The target is a DUF424 domain-containing protein from Nanoarchaeota, and the binder is an antibody Fv.

Target sequence: MIFLKKIESKDGLILILCDKDLYGKEFSEGEVVISINDFYIGEEVNEVEPSILEEAIMINAIGKEAIDILIKNSILKDDDIGEIRYVKGVPYIFIVKDEV

Starting Fv: VH: EVQLVESGGGLVKPGGSLKLSCAASGFTYDYDYQSWVRQTPEKRLEWVAMITGREGKIYYPDSVKGRFTISRDNAKNTLYLQMSSLRSEDTAMYYCARRDVLEGQTYWGQGTLVTVSA VL: DIQMTQSPASQSASLGESVTITCLASQTIKFEVAWYQQKPGKSPQLLIYAASNLADGVPSRFSGSGSGTKFSFKISSLQAEDFVSYYCQQLRYPPYTFGGGTKLEIK

Folding the sequences together gives this model.
Amino acid sequence: MIFLKKIESKDGLILILCDKDLYGKEFSEGEVVISINDFYIGEEVNEVEPSILEEAIMINAIGKEAIDILIKNSILKDDDIGEIRYVKGVPYIFIVKDEV
Amino acid sequence: EVQLVESGGGLVKPGGSLKLSCAASGFTYDYDYQSWVRQTPEKRLEWVAMITGREGKIYYPDSVKGRFTISRDNAKNTLYLQMSSLRSEDTAMYYCARRDVLEGQTYWGQGTLVTVSA
Amino acid sequence: DIQMTQSPASQSASLGESVTITCLASQTIKFEVAWYQQKPGKSPQLLIYAASNLADGVPSRFSGSGSGTKFSFKISSLQAEDFVSYYCQQLRYPPYTFGGGTKLEIK
Repeated sequence: MIFLKKIESKDGLILILCDKDLYGKEFSEGEVVISINDFYIGEEVNEVEPSILEEAIMINAIGKEAIDILIKNSILKDDDIGEIRYVKGVPYIFIVKDEV
Repeated sequence: EVQLVESGGGLVKPGGSLKLSCAASGFTYDYDYQSWVRQTPEKRLEWVAMITGREGKIYYPDSVKGRFTISRDNAKNTLYLQMSSLRSEDTAMYYCARRDVLEGQTYWGQGTLVTVSA
Repeated sequence: DIQMTQSPASQSASLGESVTITCLASQTIKFEVAWYQQKPGKSPQLLIYAASNLADGVPSRFSGSGSGTKFSFKISSLQAEDFVSYYCQQLRYPPYTFGGGTKLEIK
């Protein structure tokens, strides 16, 4: 179960995917701090429409379930796996699709 | 709990063949990267084959390309390395390794010894 | 192929000291480096992944840092069991090459 948040910007659709069970938690390691506050609350879903994932110009994903959705929908391909970052074992990634 | 167990090593003459197996248990995802890594008698670690996640891209270094074939059977949770045209420099301890993409961790088996000698 | 130049090849140190091991990549690998410990007769064991992340169950005296082409691995407050071999590995571009290793010996 994840939160899916859709943000319409002047340049296109921005998606935020966050594992629901991370809500209210804070993760820090060195100088990196990720706080899962009310900003990350969105529609509670187990799956995301592939067309929405493909349409988005930016995707911010936090948590194993959120990133699993991106892998299973071929948004993250094998060559993209190296872009995944980790804080205290929690994976996260920020994807920008500005390459027409 | 995760486990990787290699088997199939042994003594073989130059030009011979062996097939190594790696039985996996305790892994959840079908998109983990799976690899064979060898350690020479000089203690150098050499990566020799990999299958990537869901796309299943296969990579070999030039030193084994054309002689080694990696494959996997996800239904049996088993990784294979078919080795042919073996040479004395292929003598090594062969490990299977599995990279958990979501956790970023790499797990190793205990190894199986391959000795190529006349 | 990306070369990983690991230094030093060997290092002597005393219990309680700190040591630093370096790996240089021949081209940028961003943060895609892992560090392994290998005890005699055993398989390599992951200590650090993605340059700075501590693997599960690994003591906090182990740490990693760096990005791009230069990476460091540090052991603080050396324990008797730490006097074994260590390897780095790049994981950005196949073949995923290893450093030549560092053997840590007690003084």

Numbering is sequential along each chain. The site combines helical residues, including target K64, I67, D68, I71 and D78 to E83, with a strand carrying R85 and Y86. The heavy-chain loops meet the helices and reach Y86, while the light-chain loops cover G82 to Y86.

All structures and outcomes here are computed rather than measured, and changes in binding reflect how a structure predictor rates each interface. Every mutant is built on and compared with the template, the best design so far.

## Light-chain E32N

Light-chain E32N, in CDR-L1, comes out ahead of the starting design in the prediction. The glutamate simply rests against target G82, whereas asparagine keeps that contact and hydrogen-bonds to the G82 backbone. A neutral amide probably suits this spot because it can donate a hydrogen bond and brings no negative charge near target E83. Heavy-chain Y29 also picks up contact with target D68. This mutant becomes the template.

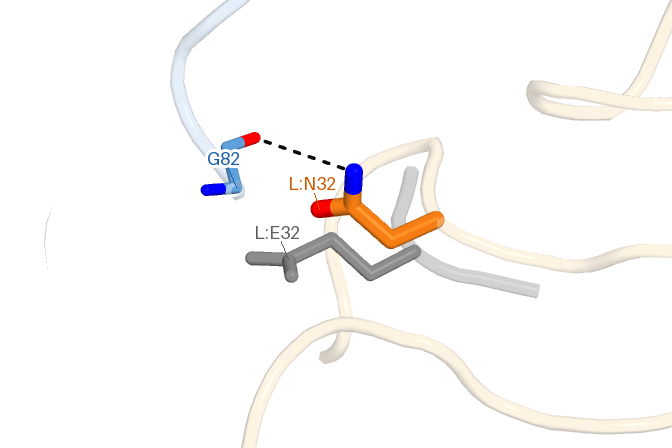
Light-chain E32N beside target G82, with the old side chain gray, the new one orange and target residues blue. Only one of the repeated predictions is pictured each time, with dashes for its possible hydrogen bonds; the description keeps to bonds found in a majority of the models.

## Heavy-chain L102I, light-chain N32S

Heavy-chain L102I with light-chain N32S draws level with the template in silico. In CDR-H3, isoleucine extends the leucine's contact with target K64 and I67 to D68 and I71, and adds a backbone hydrogen bond to Y86. The shorter serine gives up the bond to target G82 and hardly reaches it. A gain and a loss may be cancelling, and neither mutation is kept.

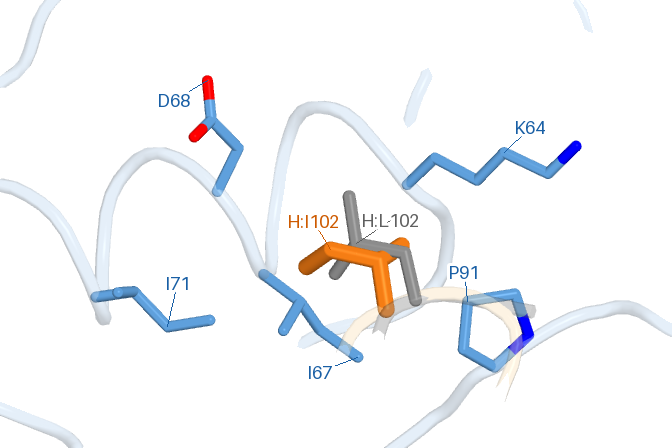
Heavy-chain L102I with target K64, I67, D68, I71 and P91.

## Heavy-chain G53S

In CDR-H2, heavy-chain G53S underperforms in silico. The glycine backbone hydrogen-bonds to target D78, but serine only grazes that residue. Heavy-chain Y31 also loses its hold on target D68 and I71. A side chain here probably disturbs the way the loop wraps around the aspartate.

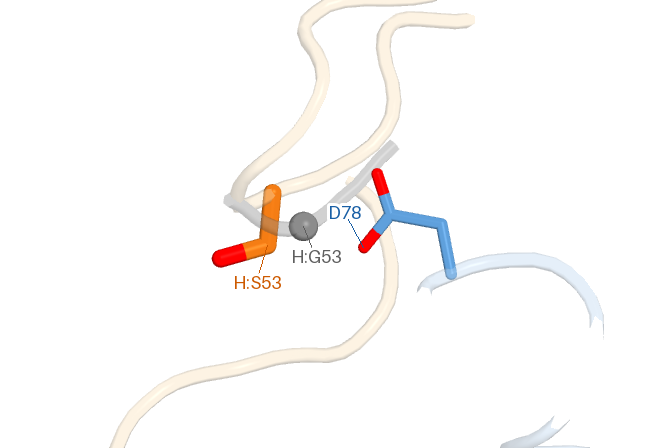
Heavy-chain G53S beside target D78.

## Heavy-chain R99Y/L102W

The CDR-H3 mutant heavy-chain R99Y/L102W comes out behind in the prediction. Position 99 stays peripheral, with either residue just brushing target I81. Tryptophan at 102 retains the contact with target K64 but loses I67. The large ring may fit the helix less well than leucine, though the pair does not isolate that effect.

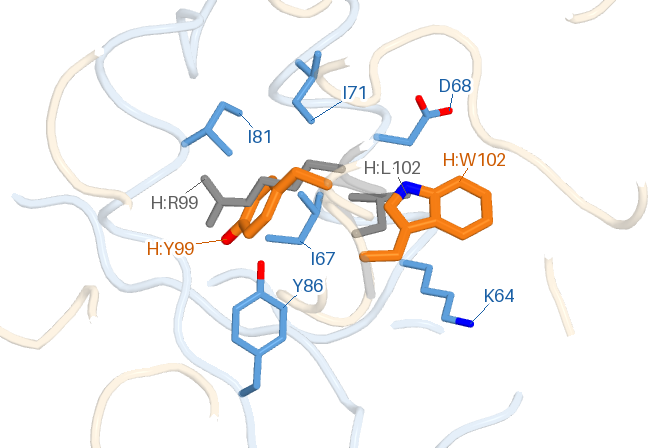
Heavy-chain R99Y/L102W with target K64, I67, D68, I71, I81 and Y86.

## Heavy-chain G104L, light-chain N32S

Combining heavy-chain G104L with light-chain N32S puts the mutant far behind in the prediction. The template's CDR-H3 glycine lies at the edge of target Y86 and its asparagine bonds to G82, but the mutant cannot be placed reliably on the target. N32S was tolerated alongside L102I, so suspicion falls on G104L, which may crowd the loop or restrict its backbone.

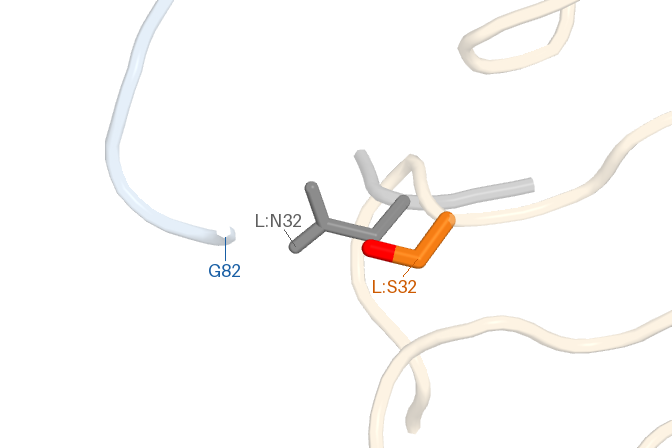
Light-chain N32S beside target G82.

## Heavy-chain Y31V/V101I

Heavy-chain Y31V/V101I underperforms the template in silico. The CDR-H1 tyrosine hydrogen-bonds to target D68 and lies across D68, I71 and K72, whereas valine reaches only I71. Isoleucine at 101 preserves the contact with target I81 and the backbone bond to Y86. The smaller footprint at 31 is the likelier cause, although heavy-chain G53 also loses its bond to target D78.

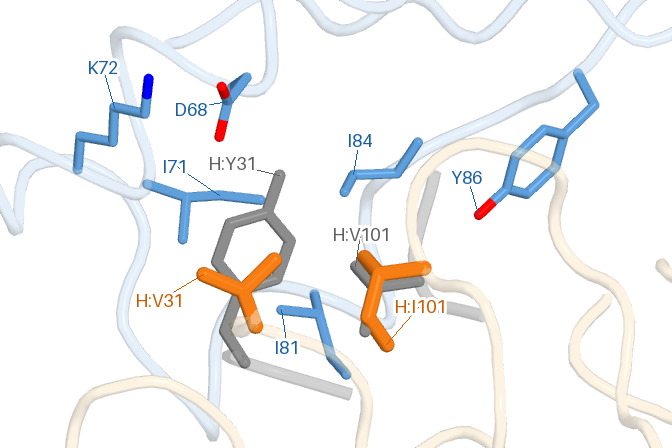
Heavy-chain Y31V/V101I with target D68, I71, K72, I81, I84 and Y86.

## Light-chain L54K

Light-chain L54K, in CDR-L2, makes no clear difference in the prediction and is not kept. Leucine and lysine both sit on the fringe of target E29. No salt bridge forms, so an opposite charge merely placed nearby seems to offer little.

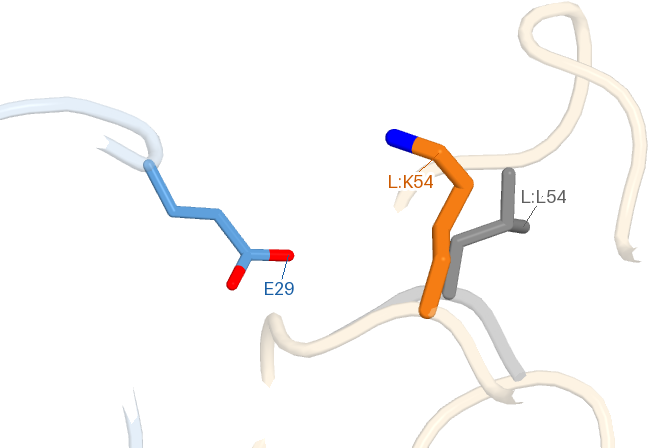
Light-chain L54K near target E29.

## Heavy-chain G53A

With heavy-chain G53A, the design comes out behind in the prediction. As with serine, the backbone hydrogen bond to target D78 disappears and little contact remains. Even a methyl group is unfavorable, which suggests that the turn needs glycine's small size or conformational freedom.

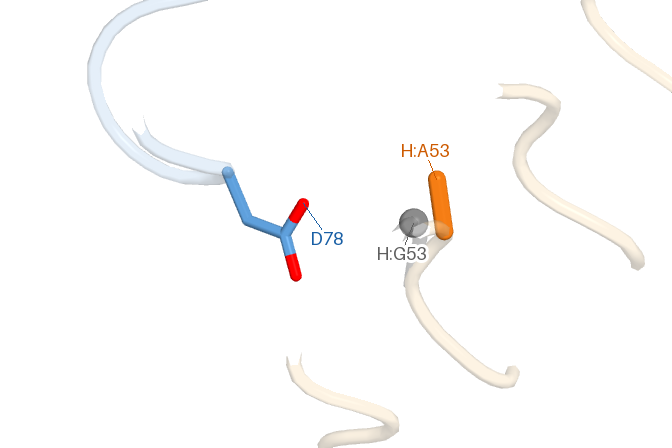
Heavy-chain G53A beside target D78.

## Heavy-chain Y31I/G104F

Heavy-chain Y31I/G104F underperforms by a wide margin in silico. The mutations remove the tyrosine that spans target D68, I71 and K72 and put a ring in place of the glycine near Y86. The modelled complex is too uncertain to interpret. Either change could contribute, but the result echoes the earlier mutant with bulk at 104.

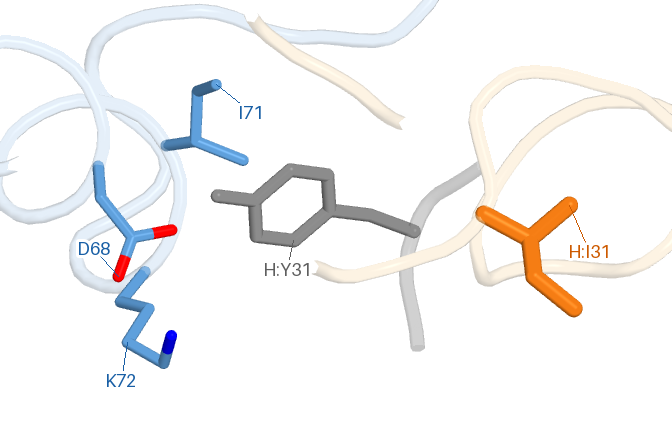
Heavy-chain Y31I with target D68, I71 and K72.

## Heavy-chain R99V, light-chain F31Y

Heavy-chain R99V plus light-chain F31Y performs about as well as the template in silico. Valine loses the arginine's marginal contact with target I81. In CDR-L1, phenylalanine lies against target I84 and R85, while tyrosine stays on R85 and hydrogen-bonds to the backbone of E83 and I84. These bonds bring no net gain in this pairing, and the template stands.

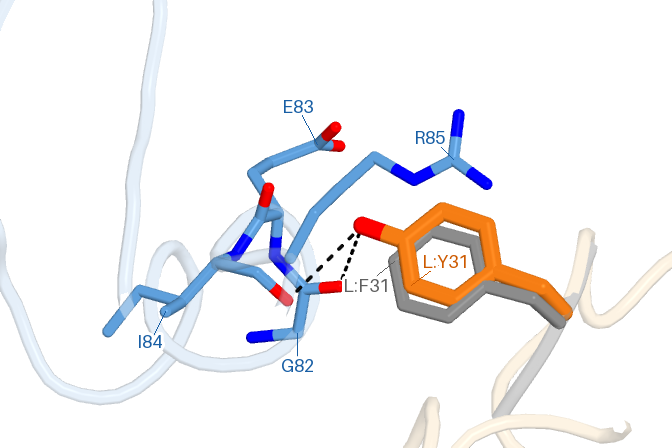
Light-chain F31Y with target G82, E83, I84 and R85.

## Heavy-chain V101W/G104W

The prediction places heavy-chain V101W/G104W far behind. In the template, V101 sits against target I81 and bonds through its backbone to Y86, with G104 close by. With both tryptophans, no dependable binding arrangement emerges. Crowding of CDR-H3 is plausible, and every mutant with a large residue at 104 has behaved this way, though each carries another mutation.

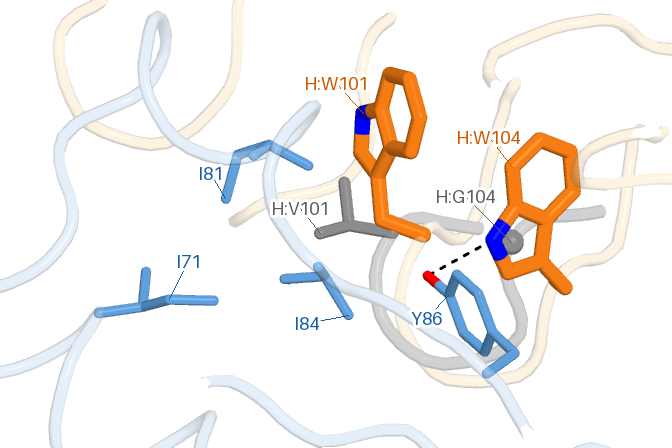
Heavy-chain V101W/G104W with target I71, I81, I84 and Y86.

## Heavy-chain V101D

Heavy-chain V101D underperforms in silico. Aspartate keeps both the contact with target I81 and the backbone bond to Y86, but it presses a charge against a hydrophobic side chain, probably at a cost in lost hydration. Nearby, heavy-chain Y33 slips off target I81 and heavy-chain Y31 loosens against target D68.

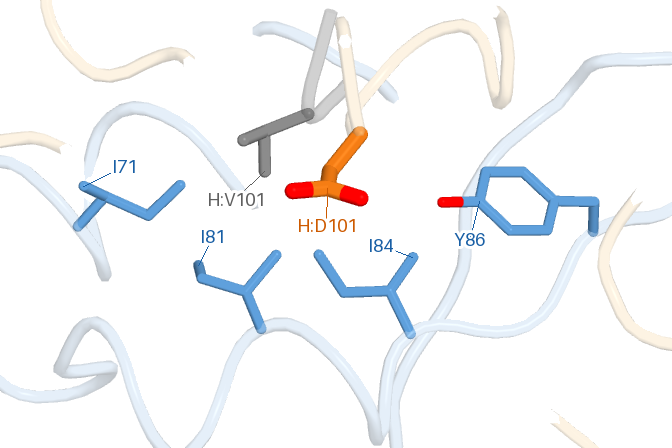
Heavy-chain V101D with target I71, I81, I84 and Y86.

## Heavy-chain R54Q/L102F

Heavy-chain R54Q/L102F comes out far behind in the prediction. Glutamine keeps the backbone bond to target D78 and adds contact with I71, while phenylalanine extends the leucine's reach from target K64 and I67 to D68 and I71. Heavy-chain G53 loses its bond to target D78, but the contacts do not explain so large a drop.

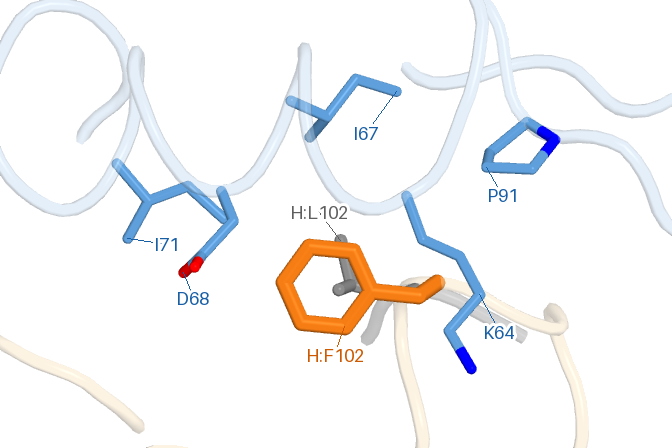
Heavy-chain L102F with target K64, I67, D68, I71 and P91.

## Heavy-chain Y33F/E55D

Heavy-chain Y33F/E55D outperforms the template in silico. Phenylalanine in CDR-H1 loses the hydroxyl's bond to the target D78 backbone but still lies against D78 and I81. Aspartate in CDR-H2 also gives up a bond to that backbone, while keeping its own backbone bond to D78 and a like charge close by.

Elsewhere, heavy-chain R54 gains bonds to the backbone of target I71 and K72, and heavy-chain Y29 replaces Y31 as the hydrogen-bond partner of target D68. The benefit may come from this resettling of the loops, and neither mutation can be credited alone. Both enter the template.

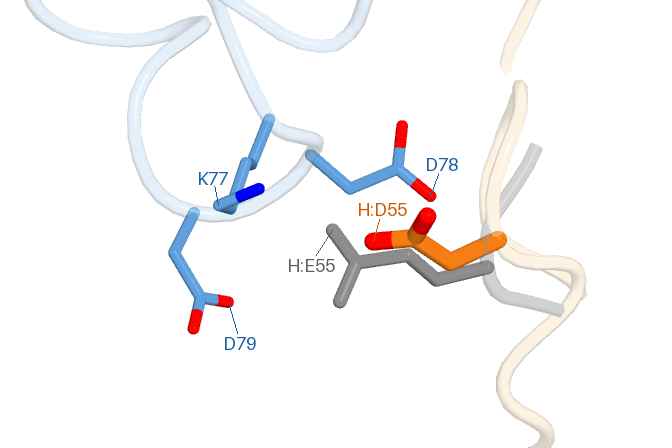
Heavy-chain E55D with target K77, D78 and D79.

## Heavy-chain Y31E, light-chain S52D

Pairing heavy-chain Y31E with light-chain S52D leaves the design behind in the prediction. Glutamate keeps the tyrosine's contact with target K72 but loses I71. In CDR-L2, aspartate puts a negative charge near target E29, which serine scarcely approached, and light-chain N53 loses its bond to that residue. Lost hydrophobic contact and charge repulsion could both contribute.

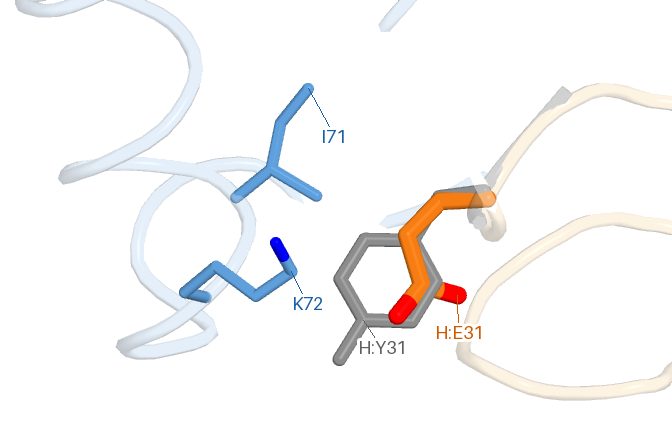
Heavy-chain Y31E with target I71 and K72.

## Light-chain N32L/N53V

Light-chain N32L/N53V underperforms in silico. Leucine still touches target G82 but cannot make the asparagine's hydrogen bond. In CDR-L2, N53 bonds to target E29 and the Y86 backbone and rests against both residues, whereas valine makes only glancing contact. These positions appear better served by amides that can pair with the target's polar atoms.

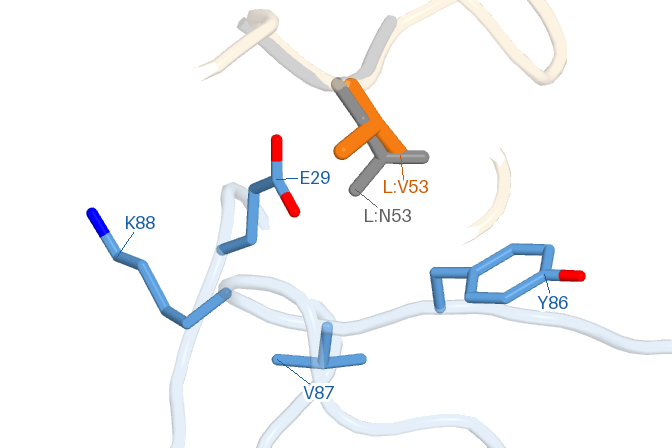
Light-chain N53V with target E29, Y86, V87 and K88.

## Heavy-chain G56S/E103S

Heavy-chain G56S/E103S comes out ahead in the prediction. Position 56 in CDR-H2 stays at the margin of target D78. Serine at 103 in CDR-H3 gives up the salt bridge to target K64 and only skims K64 and Y86. Heavy-chain Y31 regains its bond and contact with target D68, while heavy-chain Y29 loses its bond there and R54 leaves target I71. These exchanges do not clearly explain the gain, but the salt bridge appears dispensable in this pairing. Both mutations are kept.

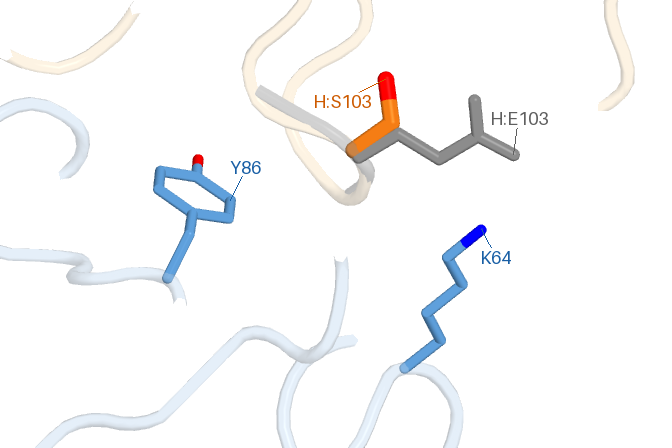
Heavy-chain E103S with target K64 and Y86.

## What the target favors

The best design carries light-chain E32N and heavy-chain Y33F/E55D/G56S/E103S. It far outperforms the starting Fv in silico, with a confidently modelled interface.

Final Fv: VH: EVQLVESGGGLVKPGGSLKLSCAASGFTYDYDFQSWVRQTPEKRLEWVAMITGRDSKIYYPDSVKGRFTISRDNAKNTLYLQMSSLRSEDTAMYYCARRDVLSGQTYWGQGTLVTVSA VL: DIQMTQSPASQSASLGESVTITCLASQTIKFNVAWYQQKPGKSPQLLIYAASNLADGVPSRFSGSGSGTKFSFKISSLQAEDFVSYYCQQLRYPPYTFGGGTKLEIK

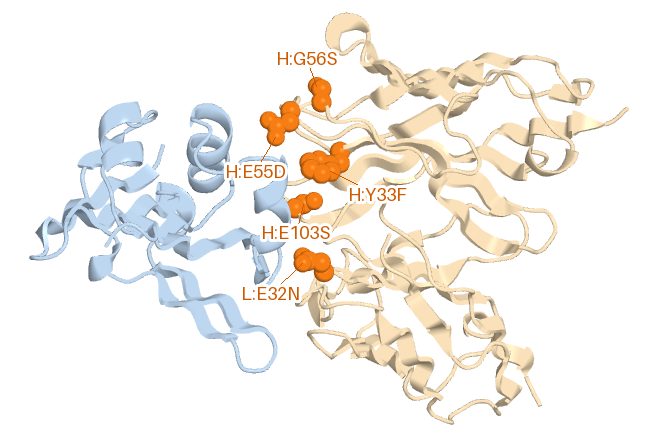
The whole final complex, with the target pale blue, the binder pale orange and the side chains that differ from the start as orange spheres.

The predictions favor a compact CDR-H2 around target D78, held by the heavy-chain T52 hydroxyl and the backbone of G53, R54 and D55, with heavy-chain K57 pairing with target D79. Glycine is preferred at 53. Target I81 suits hydrophobic partners, here heavy-chain F33 and V101, the latter also bonding through its backbone to target Y86. Along the helix from target K64 to I71, the predictions favor tyrosine at heavy-chain 31 and a leucine-sized aliphatic residue at 102.

On the light-chain side, they favor asparagines at 32 and 53, bonding to the backbone of target G82 and Y86, with N53 also reaching target E29. Light-chain F31 and Y49 supply aromatic contact with target R85 and Y86, and light-chain K30 and R92 form salt bridges with target E83, although Y49, K30 and R92 were never varied.

The clearest things to avoid are a side chain at heavy-chain 53 and an acid at 101. On the evidence of paired mutations, the predictions also disfavor bulk at heavy-chain 104, aromatic rings at 102 and added negative charge beside target E29.